A glutamate stands on a helix of our target, its charge right beside a patch of valine and methionine side chains. The target is a carrier domain-containing protein from Paenibacillaceae, and our binder is a nanobody.

Here is the target: METIQTEQQIQSFLKDRICELLERPGLSEELTIDTQLSEVGMDSVMLVNLMVHIEQHYQIFYEDDELLAENFATIQIITDKIQEKLGLGD

And here is the starting design: EVQLQESGGGLVQAGGSLRLSCAASGSTLSNYVVGWYRQAPGKQREVVAVIYSDGSTRYVDSVKGRFTISRDNAKNTVYLQMNSLKPEDTAVYYCNVIDTDPPLSGEWGKGTLVTVSS

In silico complex, binder last:
């Protein structure tokens, strides 16, 4: 049954995709929700790739004014936006 | 695995036009999100335009109104029509499938060079 918190599922999904984009599988143990993704090597190509994967996985859509790097700065920022778009925000 | 080949680059005068092609083999592009990217000398590779499987498109501000991304599913090809070209558009242009699992599992091609002279 769906007893797992959606926030934790979103964070796990993001960590997995980020580690795959960076080709660093051990990084998932070192990422925190507040880690600055630019400091671990995320670039604009990877951010667009991540955005598209989020849209496809959750069936949501980012607006043009939401495509700024600051909106993808950390896992927590990305998670909050996903929850907002899914109507799951507290 | 999707194999992509870029073509259509060349030398063109400012104000001119070029059409780039991104042809696929080994897999059908029609169900994928496809992006065009570019890398200017001394700069990082950046996204230029994206076309989603439903035909919707997205562009960076610097090319809006000048570039058009499109796809021809019968030819298994995605295009980038570049109009009103500027010297700032000089770069190697690449295409890639975006919604692979895992992400970026496709290899980058050699790209196609666009040189815009003043």
């Amino acid at each position: 049954m769906e007893t797992i918190q959606t926030e934790q599922q979103i964070q796990s999904f993001l960590k997995d995709r980020i580690c795959e984009l960076l080709e660093r599988p051990g990084l998932s143990e070192e990422l925190t929700i507040d880690t600055q993704l630019s400091e671990v090597g995320m670039d604009s190509v990877m951010l667009v790739n991540l955005m598209v994967h989020i849209e496809q996985h959750y069936q949501i859509f980012y607006e043009d004014d939401e495509l700024l790097a600051e909106n993808f700065a950390t896992i927590q920022i990305i998670t909050d936006k996903i929850q907002e778009k899914l109507g799951l925000g507290d | 695995e999707v194999q992509l080949q870029e073509s259509g680059g060349g030398l063109v005068q400012a104000g001119g036009s070029l059409r780039l092609s991104c042809a696929a083999s080994g897999s059908t592009l029609s169900n994928y999100v496809v992006g065009w990217y570019r890398q200017a000398p001394g700069k990082q590779r950046e996204v230029v335009a994206v076309i989603y499987s439903d035909g919707s498109t997205r562009y960076v501000d610097s090319v809006k109104g000048r570039f058009t991304i499109s796809r021809d599913n019968a030819k298994n090809t995605v295009y980038l029509q570049m109009n009103s070209l500027k010297p700032e558009d000089t770069a190697v242009y690449y295409c890639n499938v975006i919604d692979t699992d895992p992400p970026l599992s496709g290899e980058w091609g050699k790209g196609t060079l666009v040189t815009v002279s003043s």

Every structure and outcome we discuss is computed, plausible but unconfirmed by measurement. Numbering runs sequentially along each chain, without an antibody scheme.

Our glutamate is target E55. At the start it takes a hydrogen bond from binder Y52 and a salt bridge from binder R58, both in CDR2. The nanobody's framework covers target V45 and V48, while CDR3 lies across target L21, N49 and H53. Each trial edits the best design so far, which we call the incumbent.

## Trial 1: Two leucines

Predicted binding verdict for V50→L + Y52→L: worsened. Leucine 50 rests more fully against target V48, but leucine 52 gives up the tyrosine's packing on target V52 and its hydrogen bond to E55. Binder R58 also loses target M51 and L67. Those losses seem to outweigh the gain, so we keep the starting design.

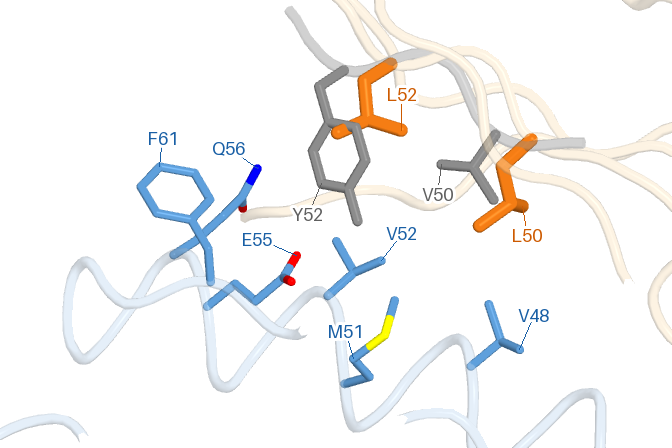
V50→L + Y52→L near target V48, V52 and E55, with old side chains gray, new ones orange and target residues blue. Only one of the repeated predictions is pictured each time, with dashes for its possible hydrogen bonds; the description keeps to bonds found in a majority of the models.

## Trial 2: Both ends of CDR3

It would seem that V97→L + S105→I leaves predicted affinity higher. The serine has no lasting contact, whereas isoleucine reaches target L21, V45, M46 and N49, taking over L21 and N49 from binder L104. Leucine 97 only grazes N49. Covering that largely hydrophobic patch is the likely gain, though we cannot separate the edits. Both go forward.

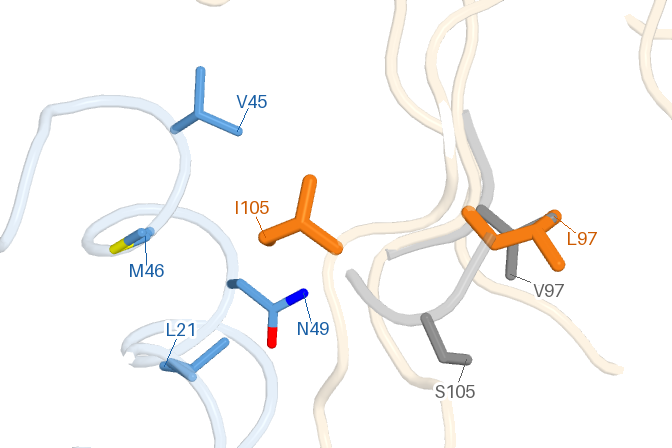
V97→L + S105→I near target L21, V45, M46 and N49, with the old binder laid onto the new pose.

## Trial 3: Positions 59 and 105

For binding, Y59→K + I105→V is predicted to be harmful. Valine is just one carbon smaller than isoleucine, yet it keeps only a faint touch on target L21. The lysine loses the tyrosine's marginal contact with target D64. Reach at 105 probably matters, and the incumbent stays.

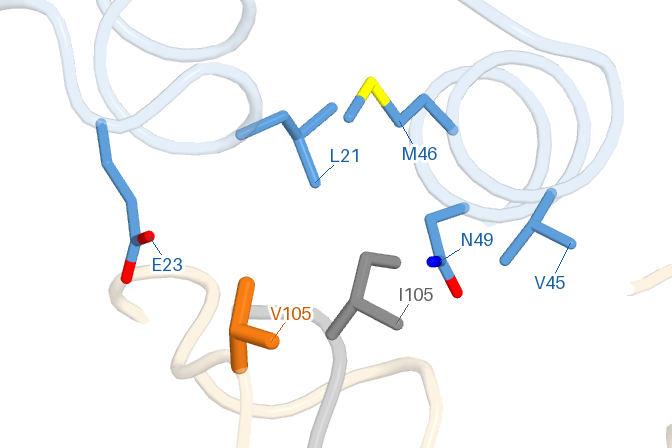
I105→V beside target L21, V45, M46 and N49.

## Trial 4: Moving a proline

The P103→F + I105→P variant is predicted to perform far worse than the incumbent. Phenylalanine keeps the old proline's contacts with target R17, L21 and H53, but drops E20. Proline 105 retains only target N49, leaving the hydrophobic patch, and its ring may also constrain the loop. We keep neither edit.

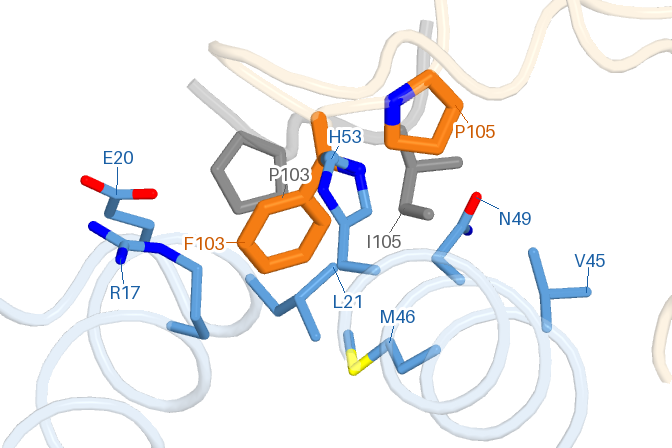
P103→F + I105→P among target R17, E20, L21, N49 and H53.

## Trial 5: Positions 52 and 98

When Y52→F + I98→K is modeled, the complex is strongly destabilized. The nanobody takes a different pose. Phenylalanine, lacking the hydroxyl, leaves target E55 and lies on N49 and V52, while residue 98 moves from those two to target M51 and L67. A charge may be unwelcome where isoleucine sat, but the rearrangement makes blame hard to assign. The incumbent stands.

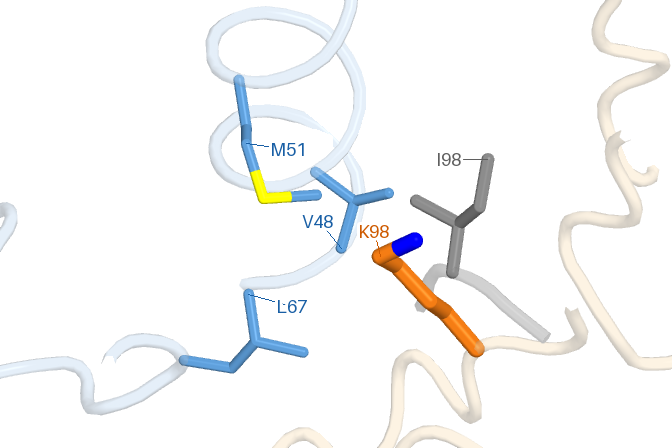
I98→K near target V48, M51 and L67, with the old binder laid onto the new pose.

## Trial 6: Moving a charge

Predicted binding verdict for Y52→K + R58→M: sharply worsened. No reliable pose emerges, so we cannot read new contacts. The edits replace both partners of target E55, including an arginine that also bonds to target D64 and the Y62 backbone. That plausibly unmoors CDR2, and we discard the pair.

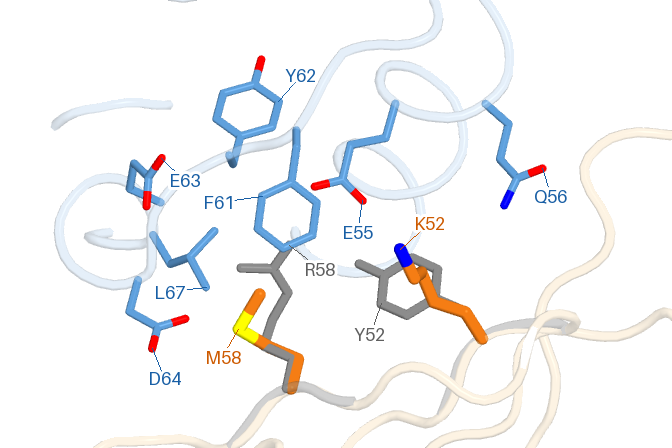
Y52→K + R58→M laid onto the earlier design's pose, near target E55, Y62 and D64.

## Trial 7: Positions 33 and 58

It would seem that V33→L + R58→F leaves expected affinity much lower. Leucine meets target V52 just as valine does. Phenylalanine lies against target M51, D64 and L67, but cannot supply the arginine's salt bridges or its hydrogen bond to the Y62 backbone. Packing alone appears insufficient here, and the incumbent remains.

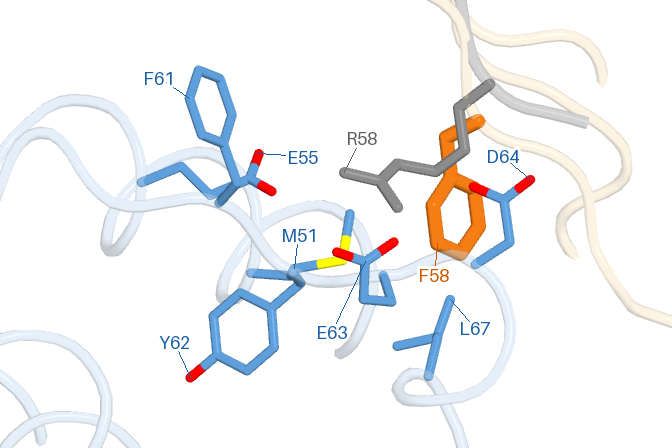
R58→F among target M51, E55, Y62, D64 and L67.

## Trial 8: Positions 33 and 52

For binding, V33→S + Y52→M is computed to be harmful. Both original residues press on target V52. The small, polar serine lets go, while methionine holds V52 but loses E55. Binder R58 also loses its salt bridge to target D64. New contacts from binder V47 and T100 apparently fail to compensate, so we drop both edits.

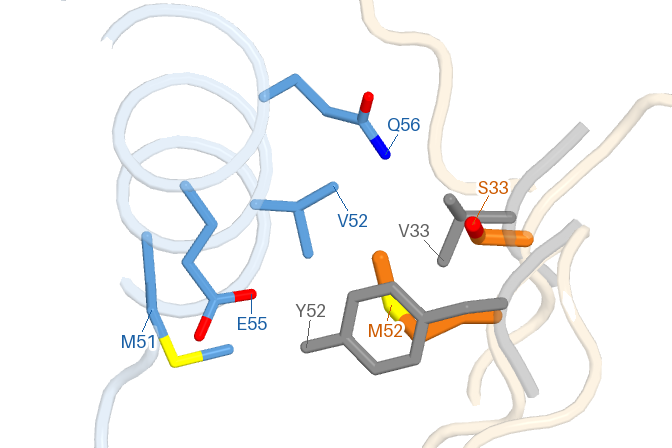
V33→S + Y52→M beside target M51, V52 and E55.

## Trial 9: A larger ring

The Y52→W variant is predicted to perform far worse than the incumbent, and is set aside. Here we have a single edit to interpret. Tryptophan touches target M51 and V52, but the tyrosine's packing and hydrogen bond with E55 are gone. We can infer that being aromatic is not enough, and that tyrosine's shape and hydroxyl suit this spot.

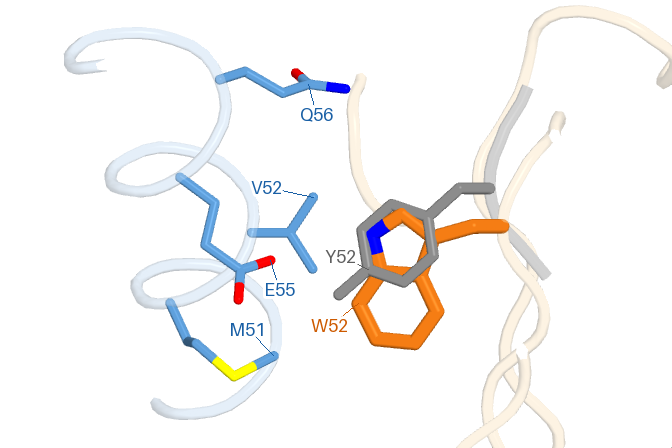
Y52→W beside target M51, V52, E55 and Q56.

## Trial 10: Two aromatics

When R58→W + P102→Y is modeled, the complex is destabilized. Tryptophan keeps target L67 and finds a hydrogen bond to the D64 backbone, but forfeits both salt bridges. Tyrosine 102 loses the proline's light touch on target E20, and CDR3 sheds backbone hydrogen bonds to target N49 and H53. Either edit could be responsible, and neither is kept.

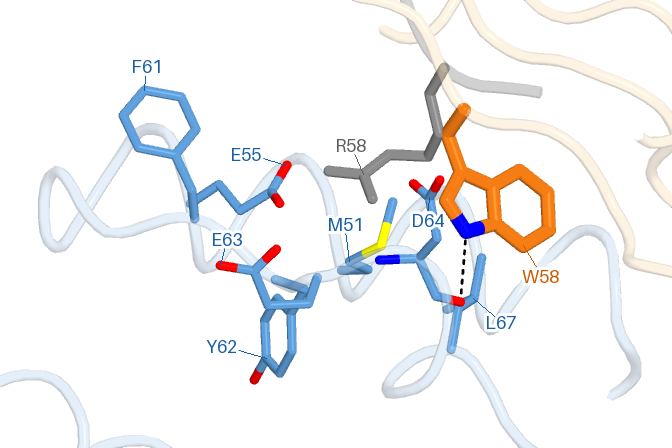
R58→W near target E55, Y62, D64 and L67.

## Trial 11: Charges in CDR2

Predicted binding verdict for S56→R + R58→K: improved. Lysine preserves the arginine's packing on target M51, F61 and L67, its E55 salt bridge and its bond to the Y62 backbone, giving up only the D64 bridge. Residue 56, previously out of contact, now leans on target F61, as does binder Y52. Fuller coverage of that ring may explain the gain. Both edits join the incumbent.

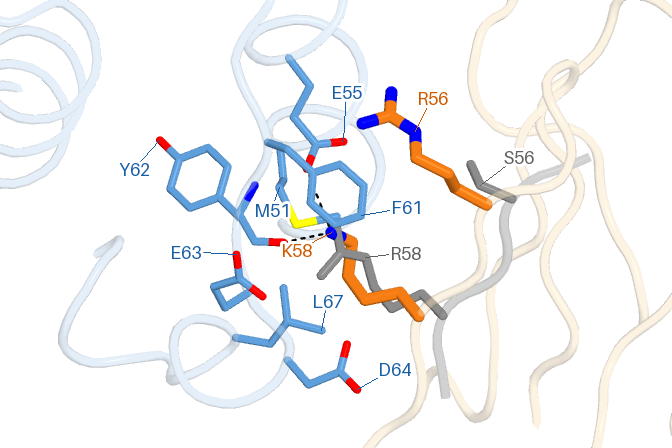
S56→R + R58→K around target E55, F61, Y62 and D64.

## Trial 12: Two valines

It would seem that Y52→V + L104→V leaves predicted affinity lower. At 104, either side chain merely skims target E20, E23 and N49. At 52, the short valine scarcely reaches target E55 and loses target V52 and F61. That makes position 52 the likelier cause, and we retain the incumbent.

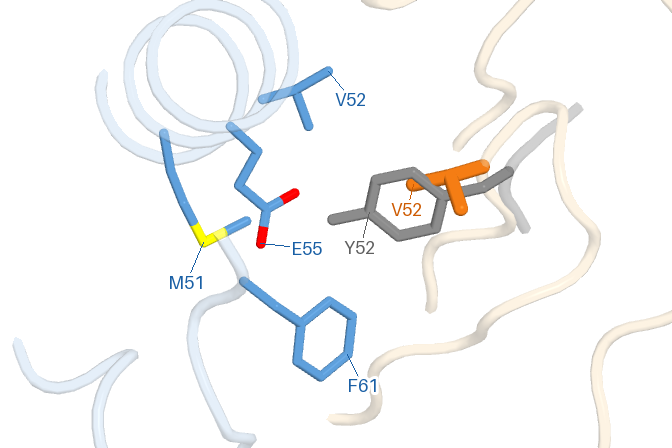
Y52→V beside target M51, V52, E55 and F61.

## Trial 13: Moving a tyrosine

For binding, Y52→V + T57→Y is predicted to be very harmful. The valine holds none of the old tyrosine's contacts, and the new tyrosine only brushes target D64, where threonine brushes F61 too. Binder I98 also loses its backbone bond to target N49. The contacts don't fully explain the size of this drop. Neither edit survives.

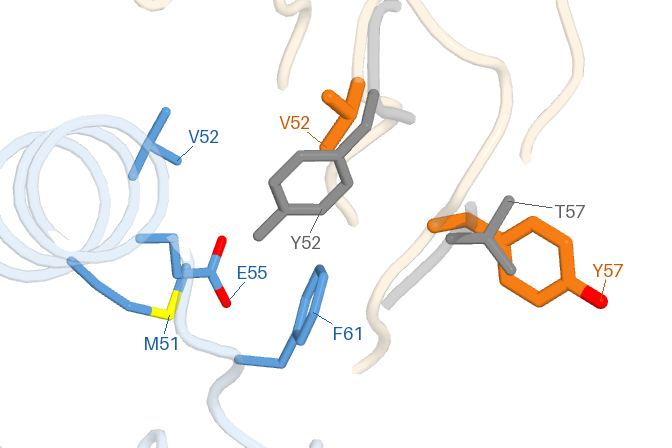
Y52→V + T57→Y near target V52, E55 and F61.

## Trial 14: Close chemical relatives

The Y52→F + K58→R variant is expected to perform worse than the incumbent. Phenylalanine keeps target V52 but loses E55 and F61. Arginine maintains the lysine's polar bonds to target E55 and Y62, yet drops F61 and L67. The missing hydroxyl and the thinner packing could both contribute, and the incumbent holds.

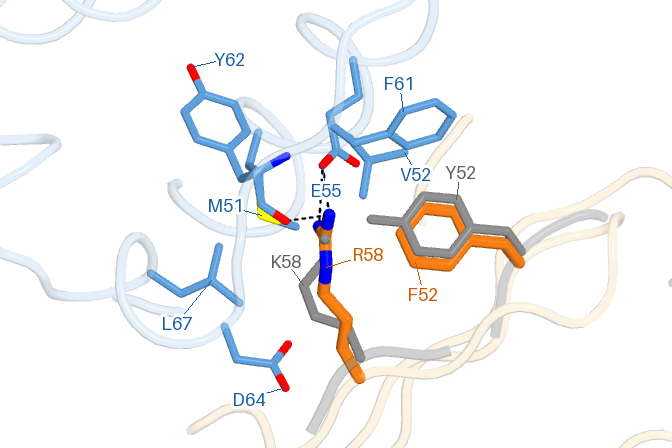
Y52→F + K58→R among target V52, E55, F61, Y62 and L67.

## Trial 15: Acid to amide

When D99→N is modeled, the complex is stabilized. Aspartate bonds to target Q56, while asparagine instead uses its backbone to bond to target H53, replacing binder T100 there. Binder V47 gains a backbone bond to target S44, and binder I98 loses its own to N49. Removing the charge may let the loop settle more comfortably. We carry this edit forward.

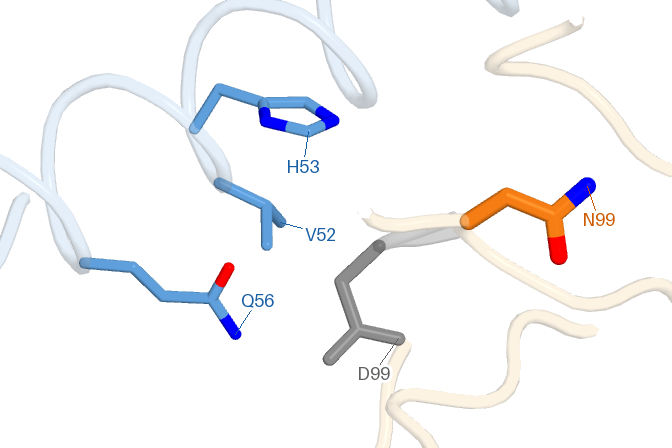
D99→N beside target V52, H53 and Q56.

## Trial 16: Glycine at 98

Predicted binding verdict for I98→G: greatly worsened. Isoleucine fits against target N49 and V52, whereas glycine hardly meets N49. Binder N99 loses its bond to target H53, and binder P102 and L104 slip off target E20. The isoleucine probably both fills space and steadies CDR3, so it stays.

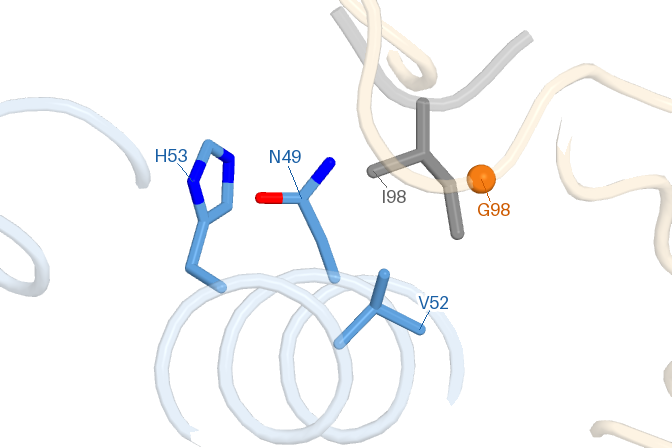
I98→G beside target N49, V52 and H53.

## What this target wants

Our best design is the one from trial 15, carrying S56→R + R58→K + V97→L + D99→N + S105→I. It is predicted to bind far better than the start, with a confidently modeled interface.

Here is its sequence: EVQLQESGGGLVQAGGSLRLSCAASGSTLSNYVVGWYRQAPGKQREVVAVIYSDGRTKYVDSVKGRFTISRDNAKNTVYLQMNSLKPEDTAVYYCNLINTDPPLIGEWGKGTLVTVSS

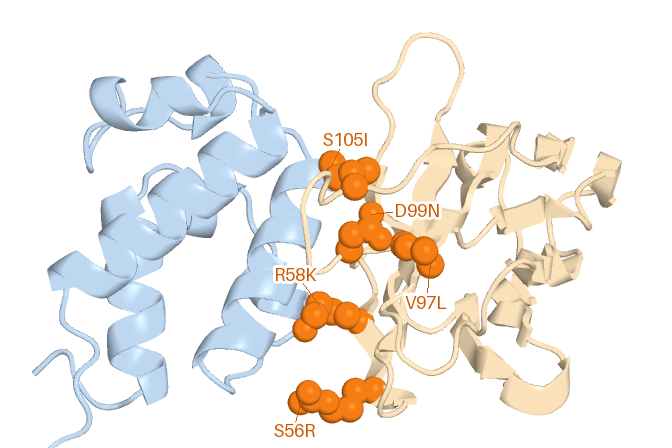
The whole final complex, with the target pale blue, the binder pale orange and side chains that differ from the start as orange spheres.

Around target E55, the predictions favor two partners on the binder: tyrosine at 52 and a long, positive side chain at 58, best seen as lysine alongside arginine 56. All three also cover target F61. In CDR3, they favor isoleucine at 98 against target N49 and V52, asparagine over aspartate at 99, and isoleucine at 105, introduced with leucine 97, reaching target L21, V45 and M46. Binder Y37, R45, V47 and W108 cover target V45 and V48, though no trial tests them.

The predictions discourage replacing binder Y52, putting an uncharged side chain at 58, or shortening the isoleucines at 98 and 105. Much of that evidence comes from paired edits, so the firmest warnings are against tryptophan at 52 and glycine at 98. Overall, they favor adding hydrophobic reach while keeping both polar bonds to the target's glutamate.